# Substitutions in a nanobody against a bacterial N-acetyltransferase

The site on this bacterial N-acetyltransferase posed a problem of mixed chemistry. Its strands, helices and loops set hydrophobic side chains among charged and polar ones, so a binder had to cover greasy surface without leaving buried polar groups short of partners.

Target sequence: MGKIIDNTIARRFEMDLEGQIVFANYRIDQNILFINYVESPPELRGTGAAGKLMEGIMGIAKERSYKVVPICSYAVSWIRRHEEYQSLLV

Starting nanobody: EVQLVESGGGLVQAGGSLRLSCAASGSISGFVVIGWYRQAPGKQRVVVASILIGGLIIYSNSVKGRFTISRDNAKNTVYLQMNSLKPEDTAVYYCWLLTINPRQYWGQGTQVTVSS

The predicted pose of the binder on its target:
């Protein structure tokens, strides 16, 4: 159960995993959630941390009725592999 | 400022094909989605196919396997190849673009009529 913090000042979603922060920079405008950048610290690489964050972000987008635009290549690739979330795309 | 101009619509018999074109004038740098919507008489405008930034292509279930969206960046043009057309595909087809600002741009629409 990853707990996602919406850091509205830094405009990023954050997930603390074992003391390490994986995050995604975003912009929200007119009910569109742009996922601009996803970063996993070196300590979490290969652990699926960025994927867990993406799943949580898509859950937030569904809950808040956002349409999603993946900007960065990681987000695009992740959503391409997870067709169940593509209905949330613009 | 971007202008979108559709062409290629017309009357076609069921089972036939049409190719729609959408020419973009002006700069389309910074676009994040470009695609096609359609509106049947008395119905809401609904998405048909989209190309997202990064090349991800999405089709509505009703057109998967029959329609193909593509683009030609050199000509600043997006296409919709429509095969195996059905009367249910009768609609005004609109080219649509979303920029990162965001701003939405719509073409004027082109009529597609599929007769049985």
């Amino acid at each position: 159960m990853g707990k996602i913090i919406d850091n509205t000042i830094a405009r990023r979603f954050e997930m603390d995993l074992e003391g390490q922060i994986v995050f995604a920079n975003y912009r929200i405008d007119q009910n569109i959630l742009f996922i601009n950048y996803v970063e996993s610290p070196p300590e979490l690489r290969g652990t699926g941390a960025a994927g867990k964050l993406m799943e949580g972000i898509m859950g937030i987008a569904k809950e808040r009725s956002y349409k999603v635009v993946p900007i960065c290549s990681y987000a695009v690739s992740w959503i391409r592999r997870h067709e169940e979330y593509q209905s949330l795309l613009v | 400022e971007v202008q979108l101009v559709e062409s290629g619509g017309g009357l076609v018999q069921a089972g036939g094909s049409l190719r729609l074109s959408c020419a973009a004038s002006g700069s389309i740098s910074g676009f994040v989605v470009i695609g096609w919507y359609r509106q049947a008489p008395g119905k809401q405008r609904v998405v048909v196919a989209s190309i997202l930034i990064g090349g991800l292509i999405i089709y509505s279930n009703s057109v998967k396997g029959r329609f193909t969206i593509s683009r030609d960046n050199a000509k600043n043009t997006v296409y919709l190849q429509m095969n195996s057309l059905k009367p249910e595909d009768t609609a005004v087809y609109y080219c649509w673009l979303l920029t990162i600002n965001p701003r939405q741009y719509w073409g004027q629409g082109t009529q597609v009529t599929v007769s049985s």

Residues are numbered sequentially along each chain, not by an antibody scheme. All structures were modeled, and every statement about binding is a prediction drawn from the modeled interface, not a measurement.

At the start, the nanobody's CDR1 lay against target Val69, Ile71 and Val90, its CDR2 reached Pro70, Ile71, Arg80, Gln86 and Leu89, and its CDR3 met Arg27, Asp29, Phe34 and Val90. Each design was built from, and compared with, the best one so far, called the working design. Substitutions always refer to the nanobody.

Design 1. I34V in CDR1 and I58V in CDR2 together improved predicted binding. Position 34 had no steady target contact with either side chain. The shorter Val58 kept target Leu89 but let go of Gln86. Elsewhere, binder Leu52 gained target Val90 and binder Leu56 gained Leu89, while binder Val32 lost Val69. CDR2 may have settled more comfortably, though neither substitution could be credited alone. Both entered the working design.

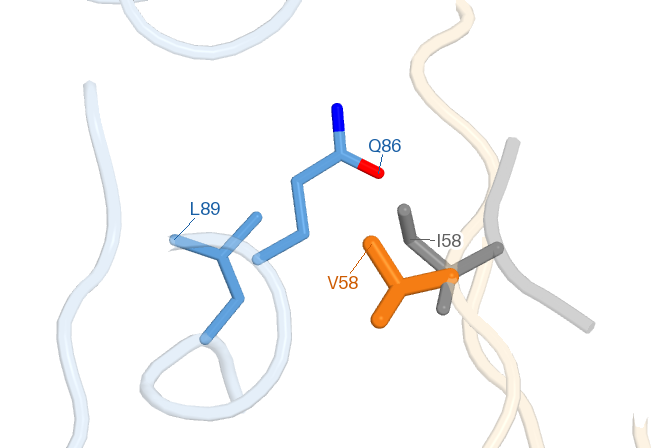
I58V near target Gln86 and Leu89, with the old side chain in gray, the new one in orange and target residues in blue. In every panel, a dashed line is a polar contact in that particular model; the text goes by what most predictions agree on, which may be fewer bonds.

Design 2. L56F in CDR2 left predicted binding about unchanged. Leucine had touched target Arg80 and Leu89, and the larger ring added Val76 and Gln86. However, binder Leu52 lost Leu89 and binder Gly54 lost its backbone hydrogen bond to Arg80, perhaps cancelling the benefit. Leu56 stayed.

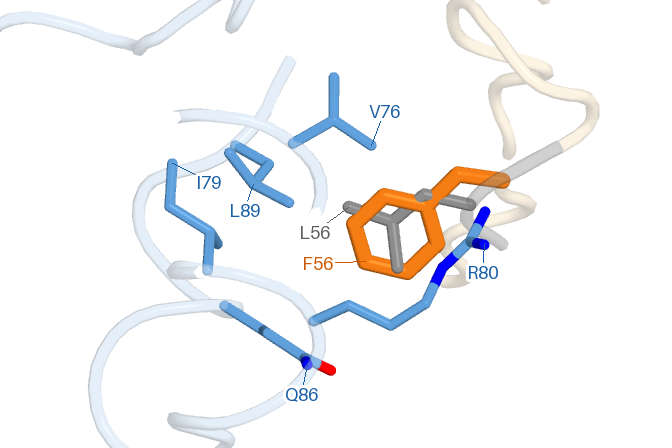
L56F among target Val76, Ile79, Arg80, Gln86 and Leu89.

Design 3. V33E in CDR1 with L56K in CDR2 gave a large predicted loss, and the nanobody could not be placed reliably. Val33 had rested against target Val69 and Val90, and Leu56 against Arg80 and Leu89. Either charge could have been costly on these largely hydrophobic patches, and lysine might also have been repelled by Arg80. Neither was kept.

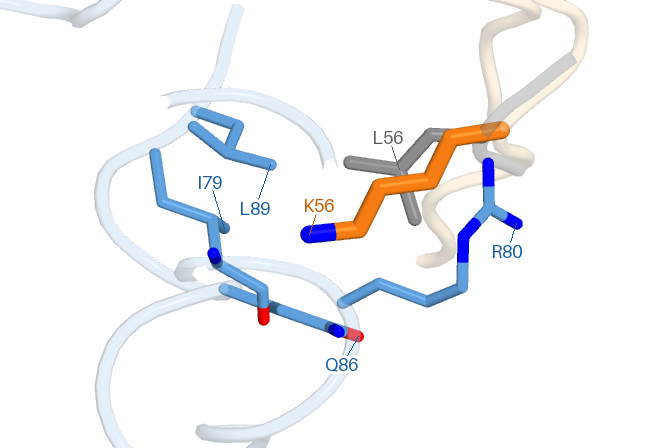
L56K, laid onto the earlier design's pose, with target Ile79, Arg80, Gln86 and Leu89.

Design 4. L56H in CDR2 was predicted to diminish binding greatly. Leucine's contacts with target Arg80 and Leu89 gave way to an uncertain pose. Since phenylalanine had been tolerated, histidine's polarity was a likelier cause than its bulk. The working design kept leucine.

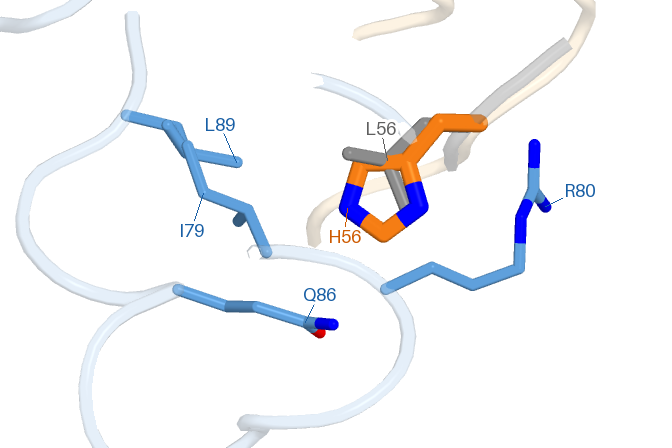
L56H, laid onto the earlier design's pose, beside target Ile79, Arg80, Gln86 and Leu89.

Design 5. S50Y and L52D, both in CDR2, made a far poorer predicted binder, with no dependable pose. Ser50 had hydrogen-bonded to the backbone of target Val90, and Leu52 had nestled against Pro70, Leu89 and Val90. Tyrosine may have crowded the first site, or aspartate buried a charge in the second. The pair was dropped.

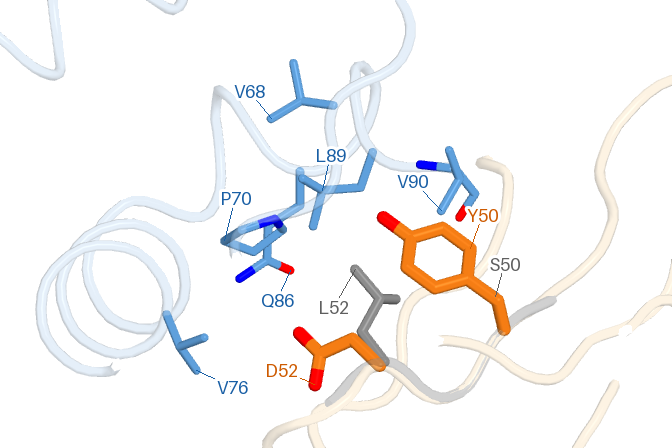
L52D and S50Y, laid onto the earlier design's pose, with target Val68, Pro70, Val76, Gln86, Leu89 and Val90.

Design 6. P102G in CDR3 was predicted to boost binding. Proline had leaned on target Asp29 and Phe34, whereas glycine only grazed these and Arg27. The contacts did not explain the gain, but releasing proline's backbone constraint may have let the loop sit better. Gly102 joined the working design.

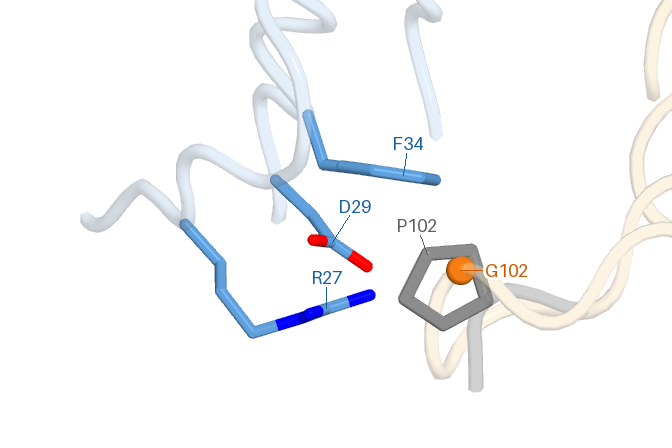
P102G near target Arg27, Asp29 and Phe34.

Design 7. With N101S in CDR3, predicted binding was essentially unchanged. Both residues hydrogen-bonded to target Arg27 through their backbone, so the side chain probably mattered little. Asn101 was retained.

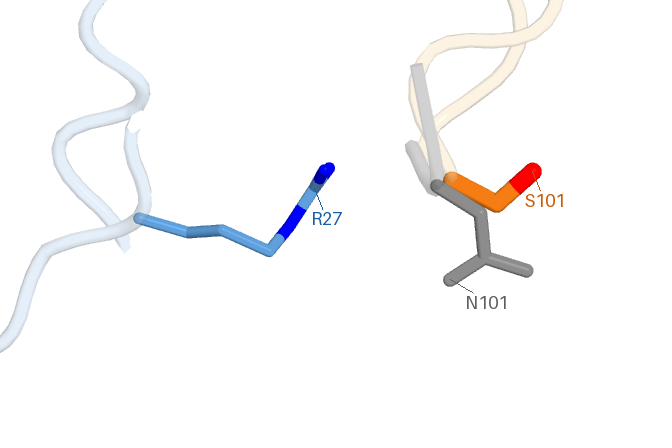
N101S beside target Arg27.

Design 8. Q104L in CDR3 sharply reduced predicted binding. Glutamine had made a hydrogen bond to target Gln30, and with leucine the complex had no trustworthy arrangement. A hydrocarbon side chain cannot supply that bond, which suggested a need for a polar partner here. Gln104 remained.

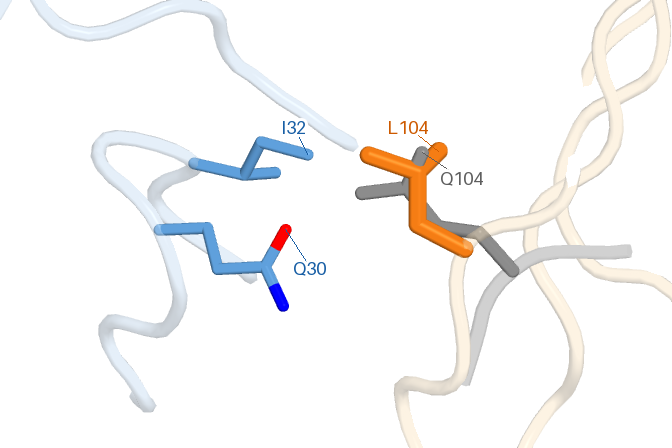
Q104L near target Gln30 and Ile32.

Design 9. L98F in CDR3 brought a large predicted loss. Leucine had touched target Phe34, and phenylalanine reached Ile32 as well, while binder Leu56 lost Leu89. These modest changes did not account for the size of the loss, although the rigid ring may have fitted poorly against the strand. Leu98 was kept.

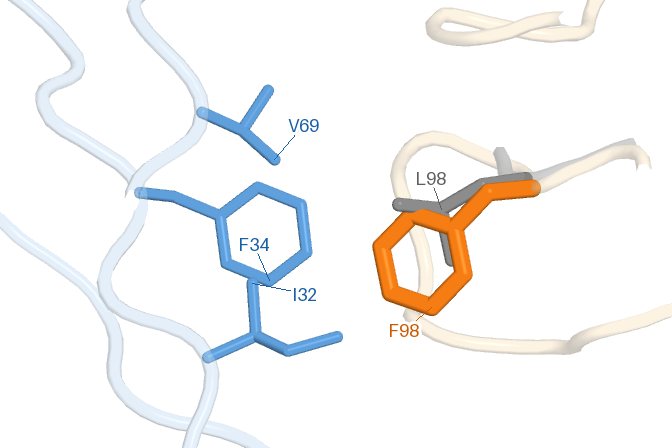
L98F with target Ile32, Phe34 and Val69.

Design 10. Combining L56T in CDR2 with G102Y in CDR3 gave a much poorer predicted binder, whose position was unresolved. Leu56 had covered target Ile79, Arg80 and Leu89, and Gly102 had skimmed Arg27, Asp29 and Phe34. The smaller, polar threonine fitted the suspicion raised by histidine at 56, but tyrosine's bulk could also have been responsible. Both were discarded.

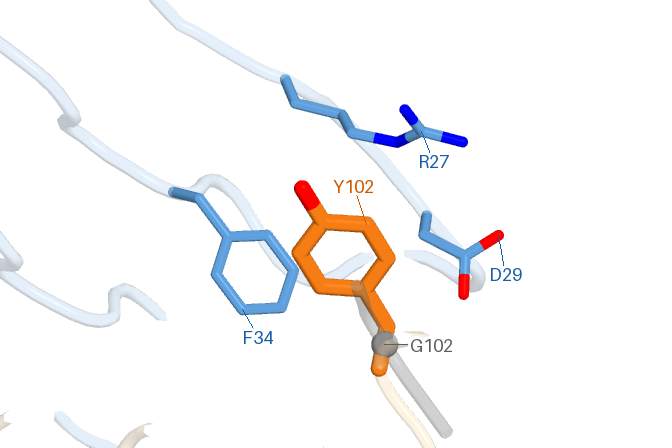
G102Y near target Arg27, Asp29 and Phe34.

Design 11. Predicted binding was reduced by I100H in CDR3. Isoleucine had lain against target Ile71 and made a backbone hydrogen bond to Arg27. Histidine kept neither interaction and only brushed Arg27 and Phe34. An aliphatic side chain on Ile71 may have helped hold the backbone in place for that bond. Ile100 stayed.

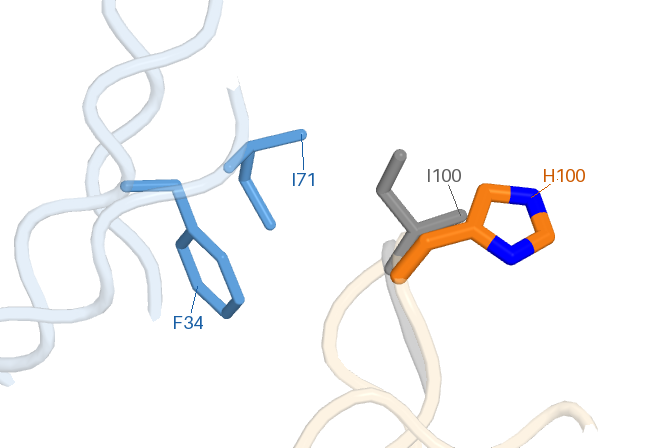
I100H with target Phe34 and Ile71.

Design 12. L52G in CDR2 and G102D in CDR3 were together predicted to diminish binding severely, and no convincing pose emerged. Glycine removed the side chain that had met target Pro70, Leu89 and Val90. Aspartate put a negative charge where Gly102 had lightly touched Arg27, Phe34 and the like-charged Asp29. Either could have done the damage, and neither was carried forward.

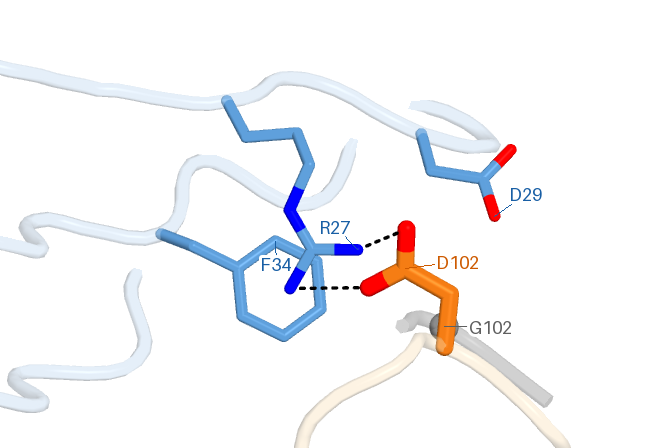
G102D beside target Arg27, Asp29 and Phe34.

Design 13. I53P in CDR2 produced a predicted gain. Isoleucine had contacted target Ile71, and proline added Val69, although binder Leu56 lost Leu89. The compact ring plausibly suited this hydrophobic patch and may also have steadied the loop. Pro53 became part of the working design.

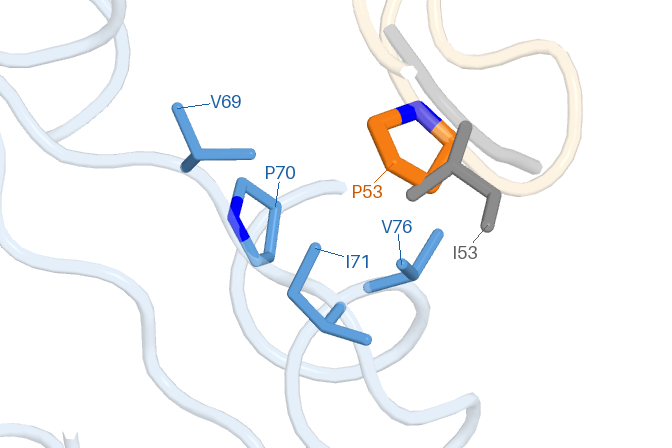
I53P with target Val69, Pro70, Ile71 and Val76.

Design 14. L52F and G54L, both in CDR2, made a better predicted binder. Phe52 met the same target residues as leucine had, Pro70, Leu89 and Val90, with a broader side chain. Leu54 preserved glycine's backbone hydrogen bond to Arg80 and added contact with Ser73 and Val76 on the helix, while binder Pro53 lost Val69. Burying more hydrophobic surface was a likely reason, but the two contributions could not be separated. Both were adopted.

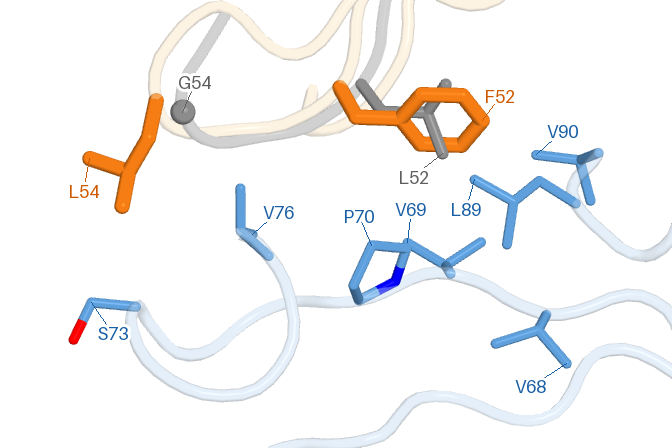
L52F and G54L among target Val68, Val69, Pro70, Ser73, Val76, Leu89 and Val90.

Design 15. I100L in CDR3 made little difference to predicted binding. Leucine reproduced isoleucine's contact with target Ile71 and its backbone hydrogen bond to Arg27, so either aliphatic shape seemed to serve. The working design kept Ile100.

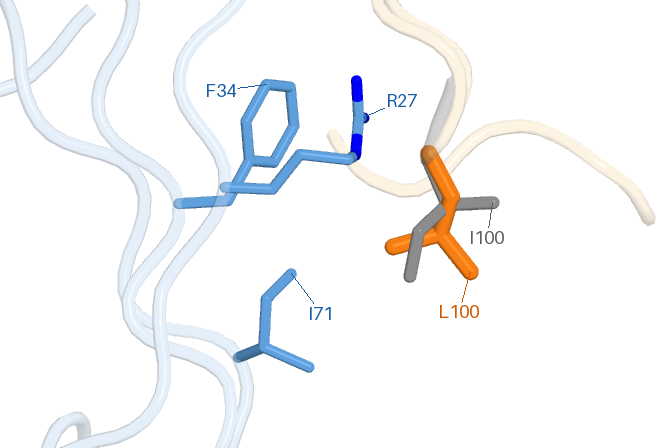
I100L with target Arg27, Phe34 and Ile71.

Design 16. After G102N in CDR3, predicted binding was about the same. Glycine had only glanced off target Arg27, Asp29, Gln30 and Phe34. Asparagine settled against Asp29 and Phe34 and hydrogen-bonded to the Asp29 backbone, but binder Leu98 lost Ile32. This tie suggested that the earlier gain came from removing proline, not from a special need for glycine. Gly102 remained.

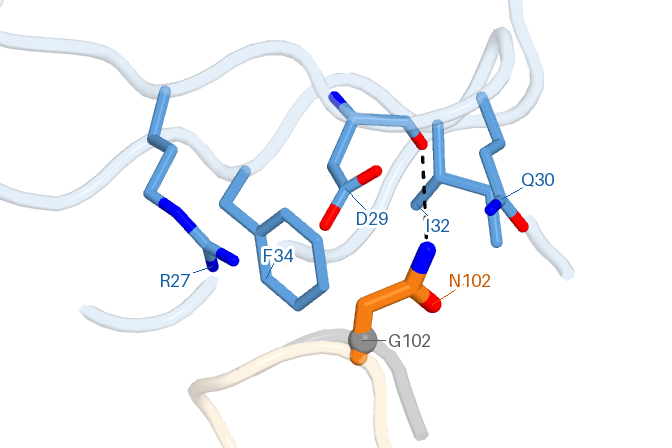
G102N near target Arg27, Asp29, Gln30, Ile32 and Phe34.

Design 17. L54W with V58N, both in CDR2, greatly reduced predicted binding, and the pose shifted. Trp54 touched target Val76, Arg80 and Leu89 but lost leucine's Ser73 contact and backbone bond to Arg80. Val58 had rested on Gln86, whereas Asn58 hydrogen-bonded to the backbone of Gln86, Leu89 and Val90. Binder Val33, Phe52 and Leu56 lost target Val69, Pro70 and Val76, respectively. Either substitution may have displaced the nanobody, and the new hydrogen bonds apparently did not repay the lost packing. Neither was kept.

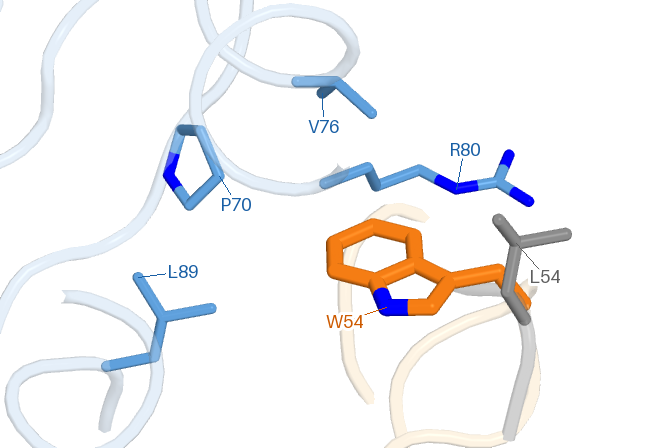
L54W, with the old binder laid onto the new pose, near target Pro70, Val76, Arg80 and Leu89.

The best overall was design 14, which carried I34V, L52F, I53P, G54L, I58V and P102G. It was a far better predicted binder than the starting nanobody, and its interface was modeled with confidence.

Final nanobody: EVQLVESGGGLVQAGGSLRLSCAASGSISGFVVVGWYRQAPGKQRVVVASIFPLGLIVYSNSVKGRFTISRDNAKNTVYLQMNSLKPEDTAVYYCWLLTINGRQYWGQGTQVTVSS

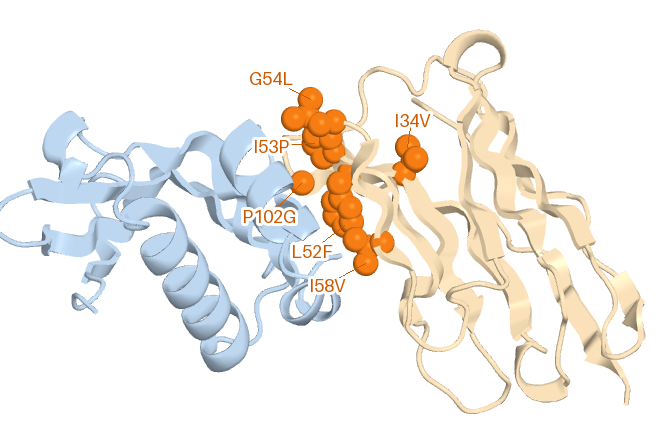
The final complex, with the target in pale blue, the binder in pale orange and side chains that differ from the start as orange spheres.

For this target, the predictions favored a hydrophobic CDR2. They preferred Phe52 over target Pro70, Leu89 and Val90, paired with Leu54 against Ser73 and Val76, along with proline at 53 and leucine or phenylalanine at 56 beside Arg80. Binder Val32, Val33, Val58 and Trp96 supplied further nonpolar contact. In CDR3, they favored leucine at 98 against target Ile32 and Phe34, isoleucine or leucine at 100 against Ile71, and glycine or asparagine in place of proline at 102. Position 101 accepted asparagine or serine.

The polar links that appeared worth preserving ran from the backbones of binder 54 and 100 to target Arg80 and Arg27, from binder Ser50 to the Val90 backbone, and from binder Gln104 to Gln30. The clearest things to avoid were histidine at 56 or 100, phenylalanine at 98 and leucine at 104. Charges at 33, 52, 56 or 102, bulky rings at 50, 54 or 102, and Gly52, Thr56 or Asn58 were also suspect, although each appeared only alongside another substitution. Added contacts alone did not guarantee a predicted gain, particularly when existing ones were lost.